Fitting a minibinder to an HTH cro/C1-type protein from Weeksellaceae

How does a small helical protein grip a surface that is mostly polar? The target, an HTH cro/C1-type domain-containing protein from Weeksellaceae, offers a few leucines and phenylalanines among amides, arginines and a lysine-rich tail. Water already serves those polar groups well, so a binder must cover the greasy patches while replacing the hydrogen bonds it displaces.

The target sequence: MYKWDIEELKFQIGKLIQLHRLKKNLSQFQLGNELNLSSNHVGRIERAETNPTIENLVKLCNFFEIDMLFLFTKLTDKELKKIEREIEDLQKEFKNKNKKKS

The starting binder, 76 residues long: NEPTMEDLVYEAEEVMDKVKDPKELKKEALKILKKAKKVIKKLEKKGVSEKELQKAKDLYKHIANYLGLPGYTYNN

Here is the predicted structure of the unmutated complex.
């Protein structure tokens, strides 16, 4: 698969970043603090509202210890939908954990 | 338990992720800022340290900017 739609690539990168952030129990604010990025910037990357720079991708991949080439390896629609469902489950867990603590 | 400023940071992130309609987004954003103002007022009443109070005010500004409402400050 050699042809990309830019919006599909941005969507996949955003969802992969969101998934890994939630697996580490981090808010966008906390992730931004770890990488010296604003939470707005993290949010825009996750929502596919911006083109992340190579520097931002390096920071994110190094922090999450994932291969940058994986971000650019096109996932099937089925694989992406599975990731989206996992994100929803993790969002519910993250919200519940913070409510019990607060 | 009452929400913390950190809880409201996460709530803002979730609203921005899930709410697509601009009018509903603004409505939800204003609710979050109202809650944040109440949290800060309770911290003032408790007499928490100036450092803790300033941290909460900085988070208020952060939440307002994140939600696209930079004209909303705690001091207004």
């Amino acid at each position: 698969m050699y042809k990309w739609d830019i919006e599909e690539l941005k969507f996949q990168i955003g969802k992969l970043i969101q998934l890994h952030r939630l697996k580490k129990n981090l808010s966008q604010f906390q992730l931004g603090n770890e990488l010296n990025l604003s939470s707005n910037h993290v949010g825009r990357i996750e929502r596919a509202e911006t083109n992340p720079t190579i520097e931002n991708l390096v920071k994110l991949c190094n922090f999450f210890e994932i291969d940058m080439l994986f971000l650019f390896t096109k996932l099937t629609d089925k694989e992406l939908k599975k990731i989206e469902r996992e994100i929803e489950d993790l969002q519910k867990e993250f919200k519940n954990k913070n409510k019990k603590k607060s | 338990n009452e929400p913390t400023m950190e809880d409201l940071v996460y709530e803002a992130e979730e609203v921005m992720d899930k709410v697509k309609d601009p009018k509903e987004l603004k409505k939800e954003a204003l609710k979050i800022l109202k809650k944040a103002k109440k949290v800060i007022k309770k911290l003032e009443k408790k007499g928490v340290s100036e450092k803790e109070l300033q941290k909460a005010k900085d988070l208020y500004k952060h939440i307002a900017n994140y939600l696209g409402l930079p004209g909303y400050t705690y001091n207004n």

The structures and every change in binding described here come from computation, not measurement. All substitutions are in the binder, and each variant is built from and compared with the running best, initially the starting design.

What happens with Y10F+K18E+P70S? The predicted effect is negative, and the variant cannot be placed reliably on the target. In the starting binder's first helix, Tyr10 lies against target Phe94 and Lys95 and hydrogen-bonds to the backbone of target Gln91, a bond phenylalanine cannot make. Binder Lys18 only grazes that glutamine, and binder Pro70, in a loop, has no lasting contact. The missing hydroxyl may matter, but any of the substitutions could contribute.

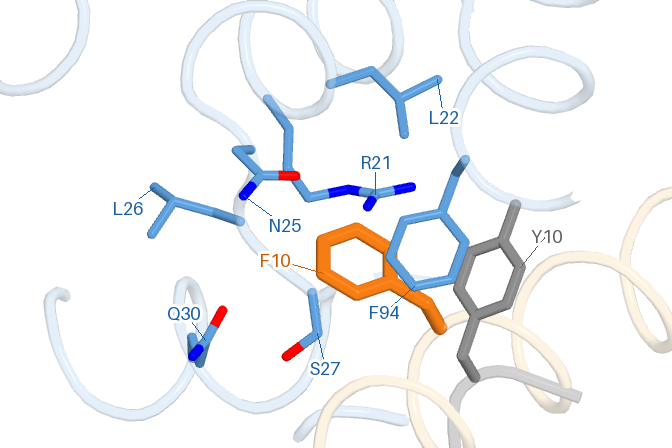
Y10F near target Leu22, Leu26 and Phe94, with the old side chain in gray, the new one in orange and target residues in blue. Here and below, any dashes link polar atoms that lie close in one sampled model; the text follows the consensus of the predictions, so the two can differ.

How does Y10F+M16K fare? Its predicted effect is also negative. Binder Phe10 touches target Leu22 and Phe94 but lacks the tyrosine's hydrogen bond. Further along the first helix, Met16 rests against target Arg47, and the lysine replacing it keeps that contact while bringing positive charges together. Repulsion and the lost bond are both plausible costs.

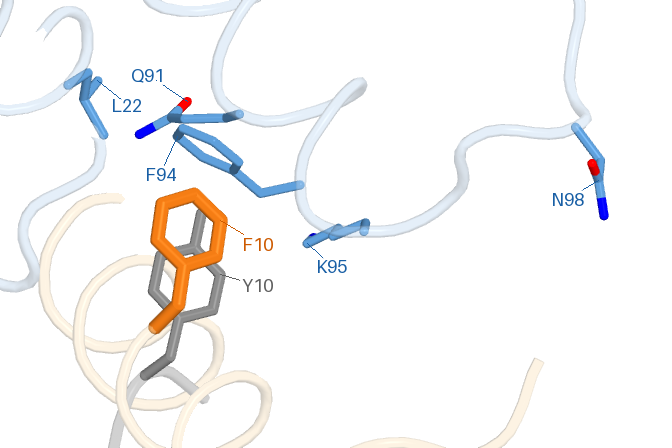
Y10F among target Leu22, Gln91, Phe94 and Lys95.

What does Y10N+Y66D do? The predicted effect is strongly negative, and no dependable binding arrangement emerges. Tyr66, in the binder's third helix, normally hydrogen-bonds to target Gln28 and Arg47 while leaning on target Ser39 and Asn40. Both substitutions trade a large ring for a short polar group, probably sacrificing reach and buried surface on two helices at once.

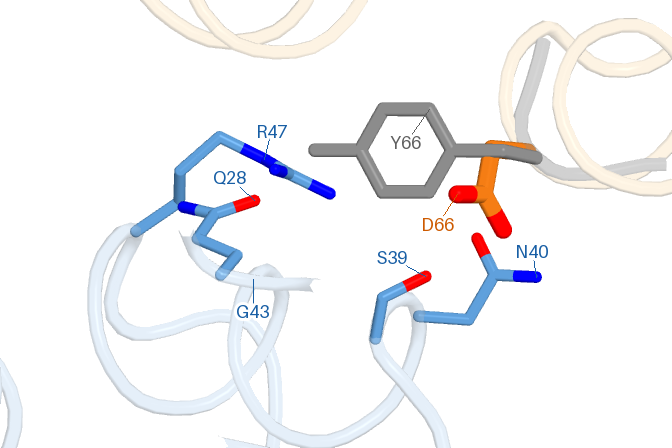
Y66D, with the variant laid onto the earlier design's pose, near target Gln28, Ser39, Asn40 and Arg47.

What about D7S alone? The predicted effect is roughly neutral, so the starting design stays. Asp7, early in the binder's first helix, hydrogen-bonds to the target's terminal Ser102, whereas serine sits against target Asn98. One peripheral contact seems to replace another of similar worth.

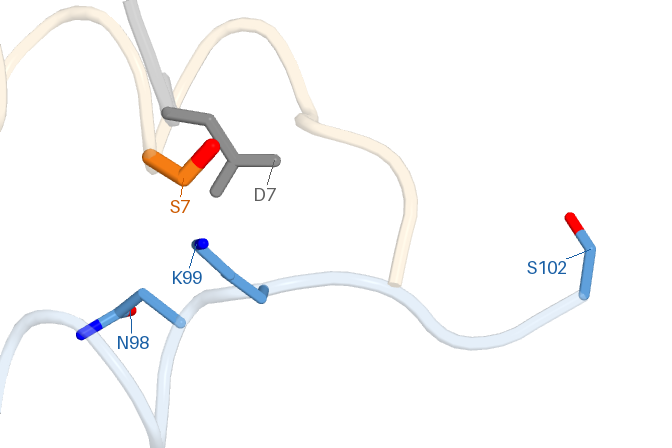
D7S beside target Asn98, Lys99 and Ser102.

Where does D7E+H62N+Y66D lead? To a large negative predicted effect, with the binder's placement left uncertain. The original His62, in the binder's third helix, meets the ring of target Phe29 and hydrogen-bonds to target Ser39. Shortening it together with binder Tyr66 may loosen that helix's hold, although the longer acid at position 7 cannot be excluded as a cause.

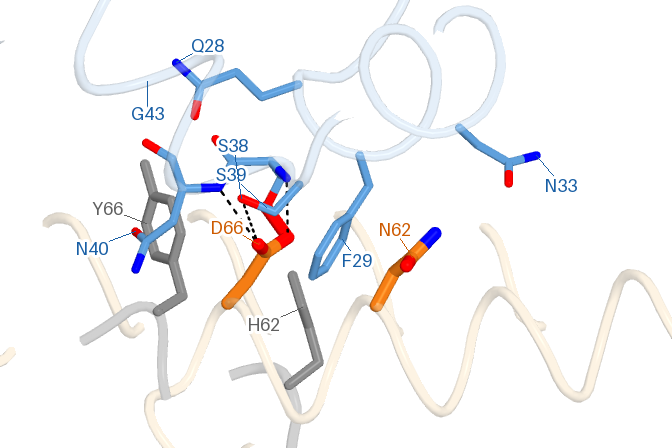
Y66D and H62N near target Gln28, Phe29, Ser39 and Asn40.

And H62N by itself? Again the predicted effect is strongly negative, and here a single substitution is responsible. Asparagine keeps some of histidine's hydrogen-bonding ability but is shorter and has no ring, so in this setting it may be unable to serve both target Phe29 and Ser39. The modelled complex is too uncertain to confirm that.

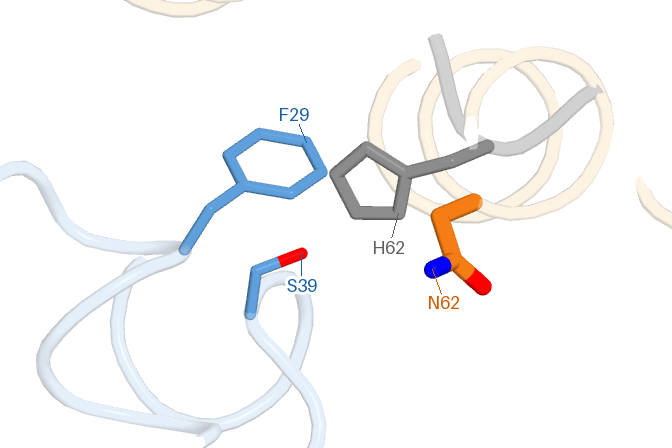
H62N with target Phe29 and Ser39.

How does the binder respond to K18M+H62N+Y66L? The predicted effect is heavily negative, with no trustworthy pose. Leucine at binder position 66 offers hydrophobic bulk but cannot reproduce tyrosine's hydrogen bonds, while position 18 is at the fringe of the interface. Since H62N is so costly alone, this says little about its companions.

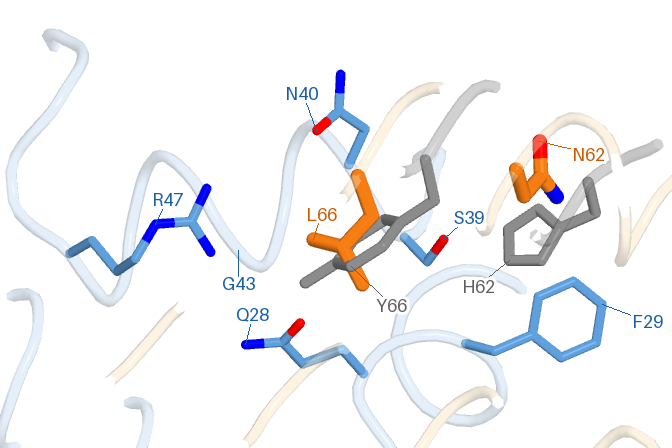
Y66L and H62N near target Gln28, Phe29, Ser39 and Arg47.

What comes of N1D+Y10W? The predicted effect is positive, and this variant becomes the running best. Binder Trp10 gives up the bond to the backbone of target Gln91, keeps contact with target Phe94, and extends across target Leu22, Asn25, Leu26 and Ser27. Its broad indole ring plausibly buries enough surface to repay the lost bond, which the smaller phenylalanine may not. Binder position 1 has no stable contact before or after, so tryptophan is the likelier contributor, though the two are not tested separately.

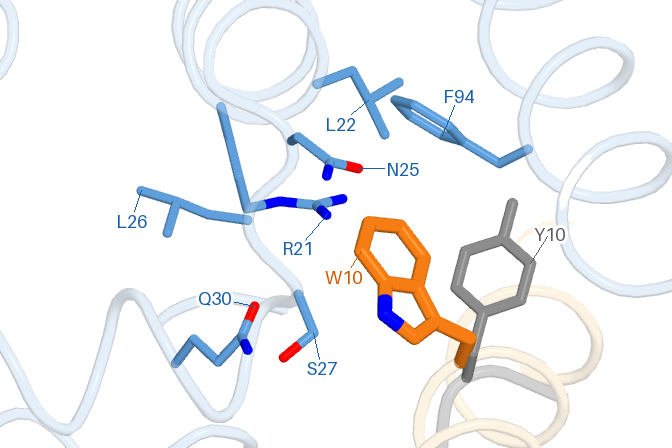
Y10W among target Leu22, Asn25, Leu26, Ser27 and Phe94.

What does E14I do on this new background? It has a positive predicted effect and joins N1D and Y10W in the running best. Binder Glu14, one helical turn from Trp10, forms a salt bridge with target Lys95, while isoleucine settles against target Phe94. An exposed salt bridge often earns little because water solvates both charges well, so extending the hydrophobic patch is probably the better bargain.

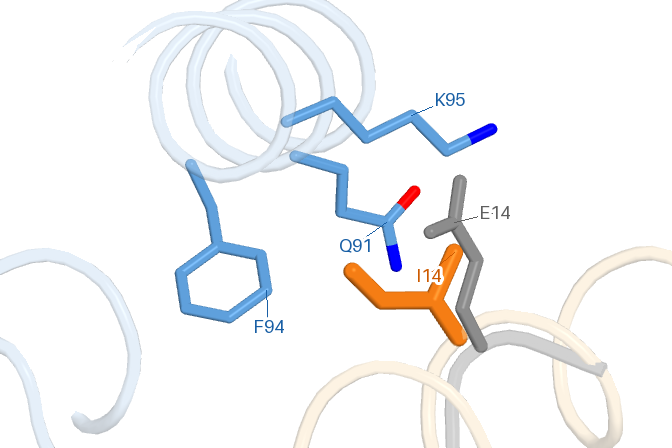
E14I near target Gln91, Phe94 and Lys95.

How does D7S perform now? The predicted effect is essentially nil, and it is not kept. Binder Asp7 touches target Asn98, and serine adds target Lys99. The binder's opening loop also engages the target's tail: its Asp1 meets target Lys99, its Glu2 pairs backbone to backbone with target Lys100, and its Thr4 bonds to the backbone of target Asn98. Losses appear to offset this, as binder Trp10 leaves target Asn25, binder Glu13 loses its bond to the backbone of target Phe29, and binder Asp17 loses a salt bridge with target Lys15.

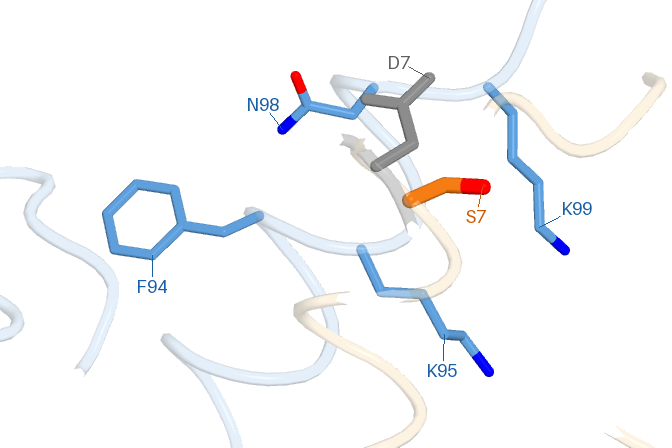
D7S with target Phe94, Lys95, Asn98 and Lys99.

What does H62N do to this running best? Its predicted effect is strongly negative. Binder Asn62 still touches target Phe29, but the hydrogen bond to target Ser39 is gone. The change also spreads: binder Glu13 leaves target Ser27 and the Phe29 backbone for a salt bridge with target Arg21, and binder Asp17 loses a bond to target Gln18. New contacts, including binder Tyr66 against target Phe29, apparently do not compensate.

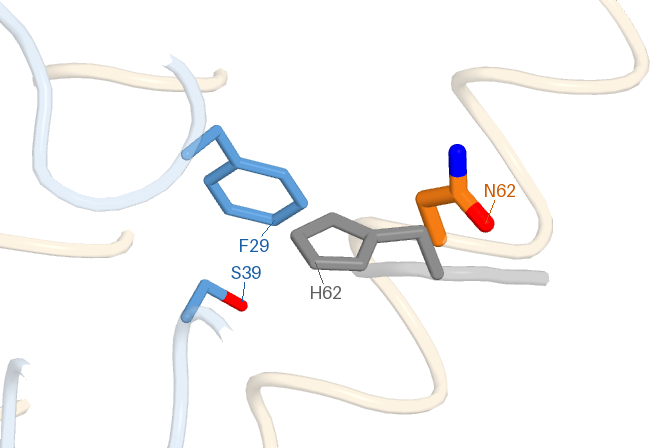
H62N beside target Phe29 and Ser39.

What about H62N+N65D? The predicted effect is again large and negative. Position 65, in the binder's third helix, only brushes target Asn40 as either amide or acid. The bond to target Ser39 is missing as before, and binder Glu13 again pairs with target Arg21, now also approaching the like charge of target Glu46. The pattern resembles H62N alone.

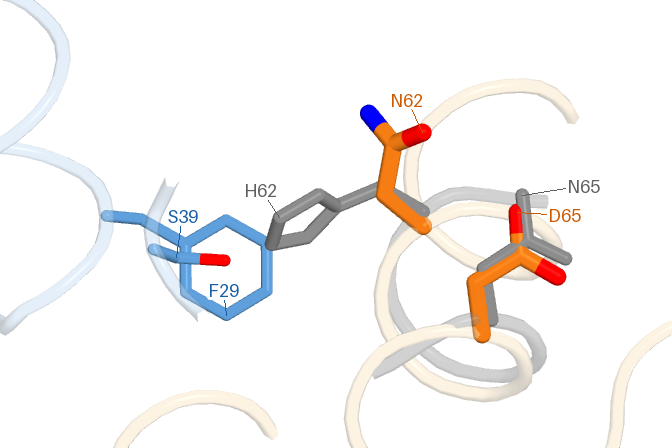
H62N and N65D with target Phe29 and Ser39.

How does V48A+H62N+N65D compare with the running best? This too has a strongly negative predicted effect. Binder position 48 lies in a loop and makes no persistent target contact as valine or alanine. The lost bond to target Ser39 and the rearrangement of binder Glu13 both recur, suggesting the same cause.

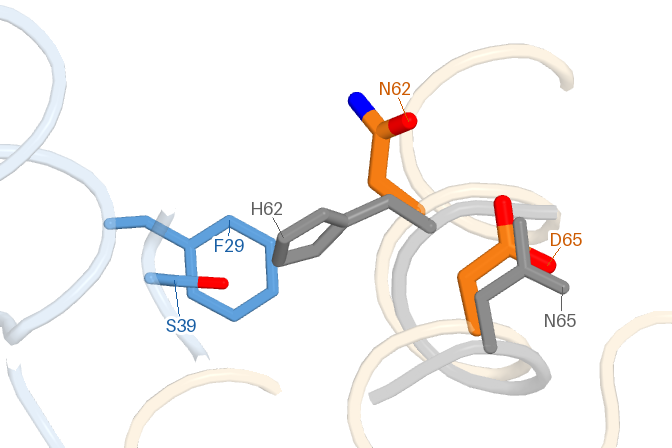
H62N and N65D near target Phe29 and Ser39.

What follows from D7S+N65D? The predicted effect is about neutral, leaving the running best unchanged. With Ser7, the binder's opening loop again picks up the target's tail, while binder Val9 and Glu13 lose contacts with target Phe29 and binder Trp10 leaves target Asn25. Binder Asp65 hardly reaches target Asn40 and seems to matter little.

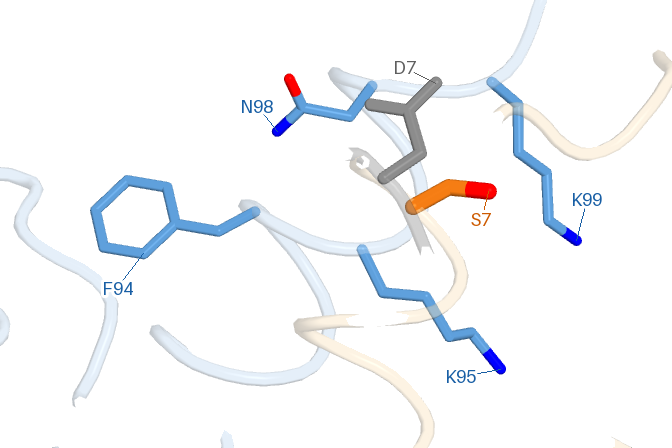
D7S near target Lys95, Asn98 and Lys99.

And D7S+E44K+N65D? There is no appreciable predicted effect, so this variant is also set aside. Gains along the target's tail again come with losses around binder Trp10 and Glu13. Position 44, in the binder's second helix, has no regular contact with the target, which may be why reversing its charge is tolerated.

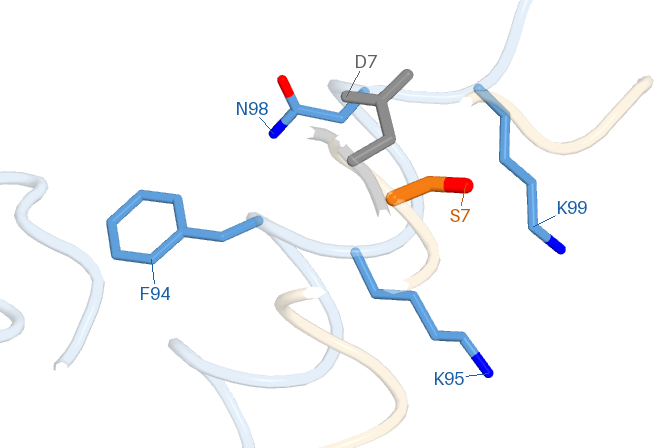
D7S alongside target Phe94, Asn98 and Lys99.

What is the result of E2L+E13W+Y66S? A strongly negative predicted effect, with no credible docked arrangement. In the running best, Glu13 accepts hydrogen bonds from the backbone of target Gln28 and Phe29, a job tryptophan's bulky side chain cannot do. Serine at binder position 66 keeps a hydroxyl but probably cannot reach target Gln28 and Arg47. Binder Glu2 only skims target Ser102, making the other substitutions the likelier causes.

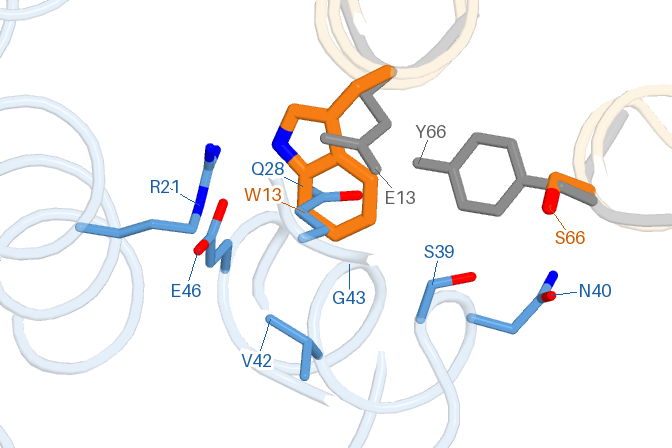
E13W and Y66S, with the variant laid onto the earlier design's pose, near target Arg21, Gln28, Ser39 and Asn40.

What happens with D7S+V48A+H62N? The predicted effect is positive, and all three substitutions enter the running best. The binder shifts on the target. Its Ser7 lies against target Asn98 and Lys99, its opening loop gains the tail contacts, and its Asn62 keeps target Phe29 without bonding to Ser39. Binder Trp10 releases target Asn25, binder Glu13 releases target Ser27 and the Gln28 backbone, and binder Ala48 remains without a stable contact.

Alone, D7S is neutral and H62N strongly negative in these predictions, so the gain belongs to the combination. Perhaps holding the tail supports a shifted pose that suits asparagine, but the contacts do not fully explain it.

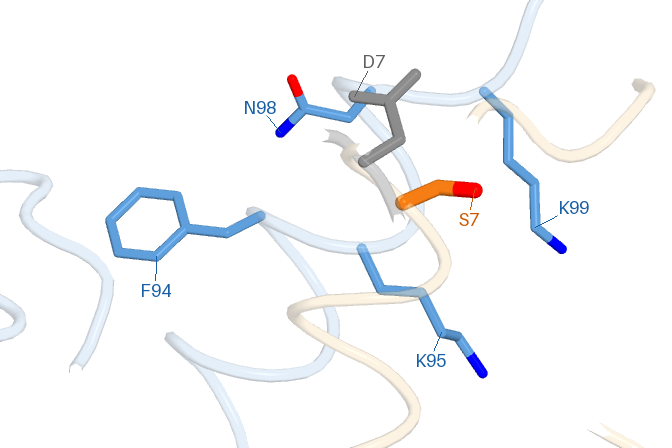
D7S next to target Phe94, Lys95, Asn98 and Lys99.

That variant is the overall best. It carries N1D+D7S+Y10W+E14I+V48A+H62N, has a confidently modelled interface, and is predicted to be far better than the start.

Its sequence: DEPTMESLVWEAEIVMDKVKDPKELKKEALKILKKAKKVIKKLEKKGASEKELQKAKDLYKNIANYLGLPGYTYNN

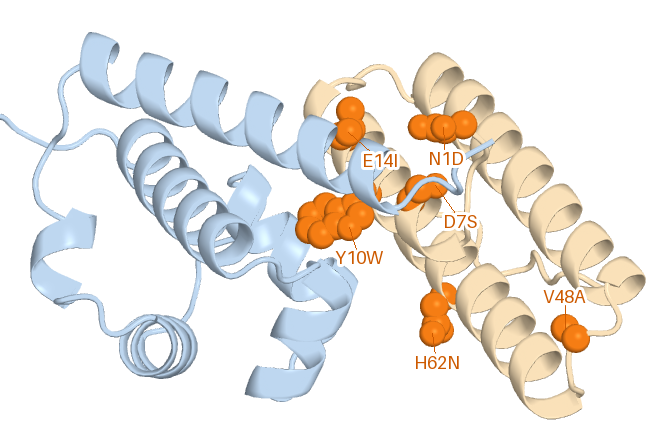
The whole final complex, with the target in pale blue, the binder in pale orange and side chains that differ from the start as orange spheres.

The predictions favor hydrophobic bulk on the binder's first helix: tryptophan at position 10 spanning target Leu22, Leu26 and Phe94, and isoleucine at 14, which ends up against target Gln91 and Lys95. Acidic side chains serve the polar surface nearby, with binder Glu13 and Asp17 bonding to target Gln18 and Gln91, and Glu13 also pairing with target Arg21. On the third helix they favor keeping Tyr66, whose ring and hydroxyl engage target Gln28, Phe29 and Arg47, although it is only ever replaced alongside other substitutions.

Binder position 62 sits against target Phe29 and favors histidine, except when asparagine arrives with Ser7 and Ala48 and the opening loop holds the target's tail. The changes to avoid are H62N alone and, on less direct evidence, smaller side chains at 10 or 66, a bulky ring at 13, and a positive charge at 16 beside target Arg47.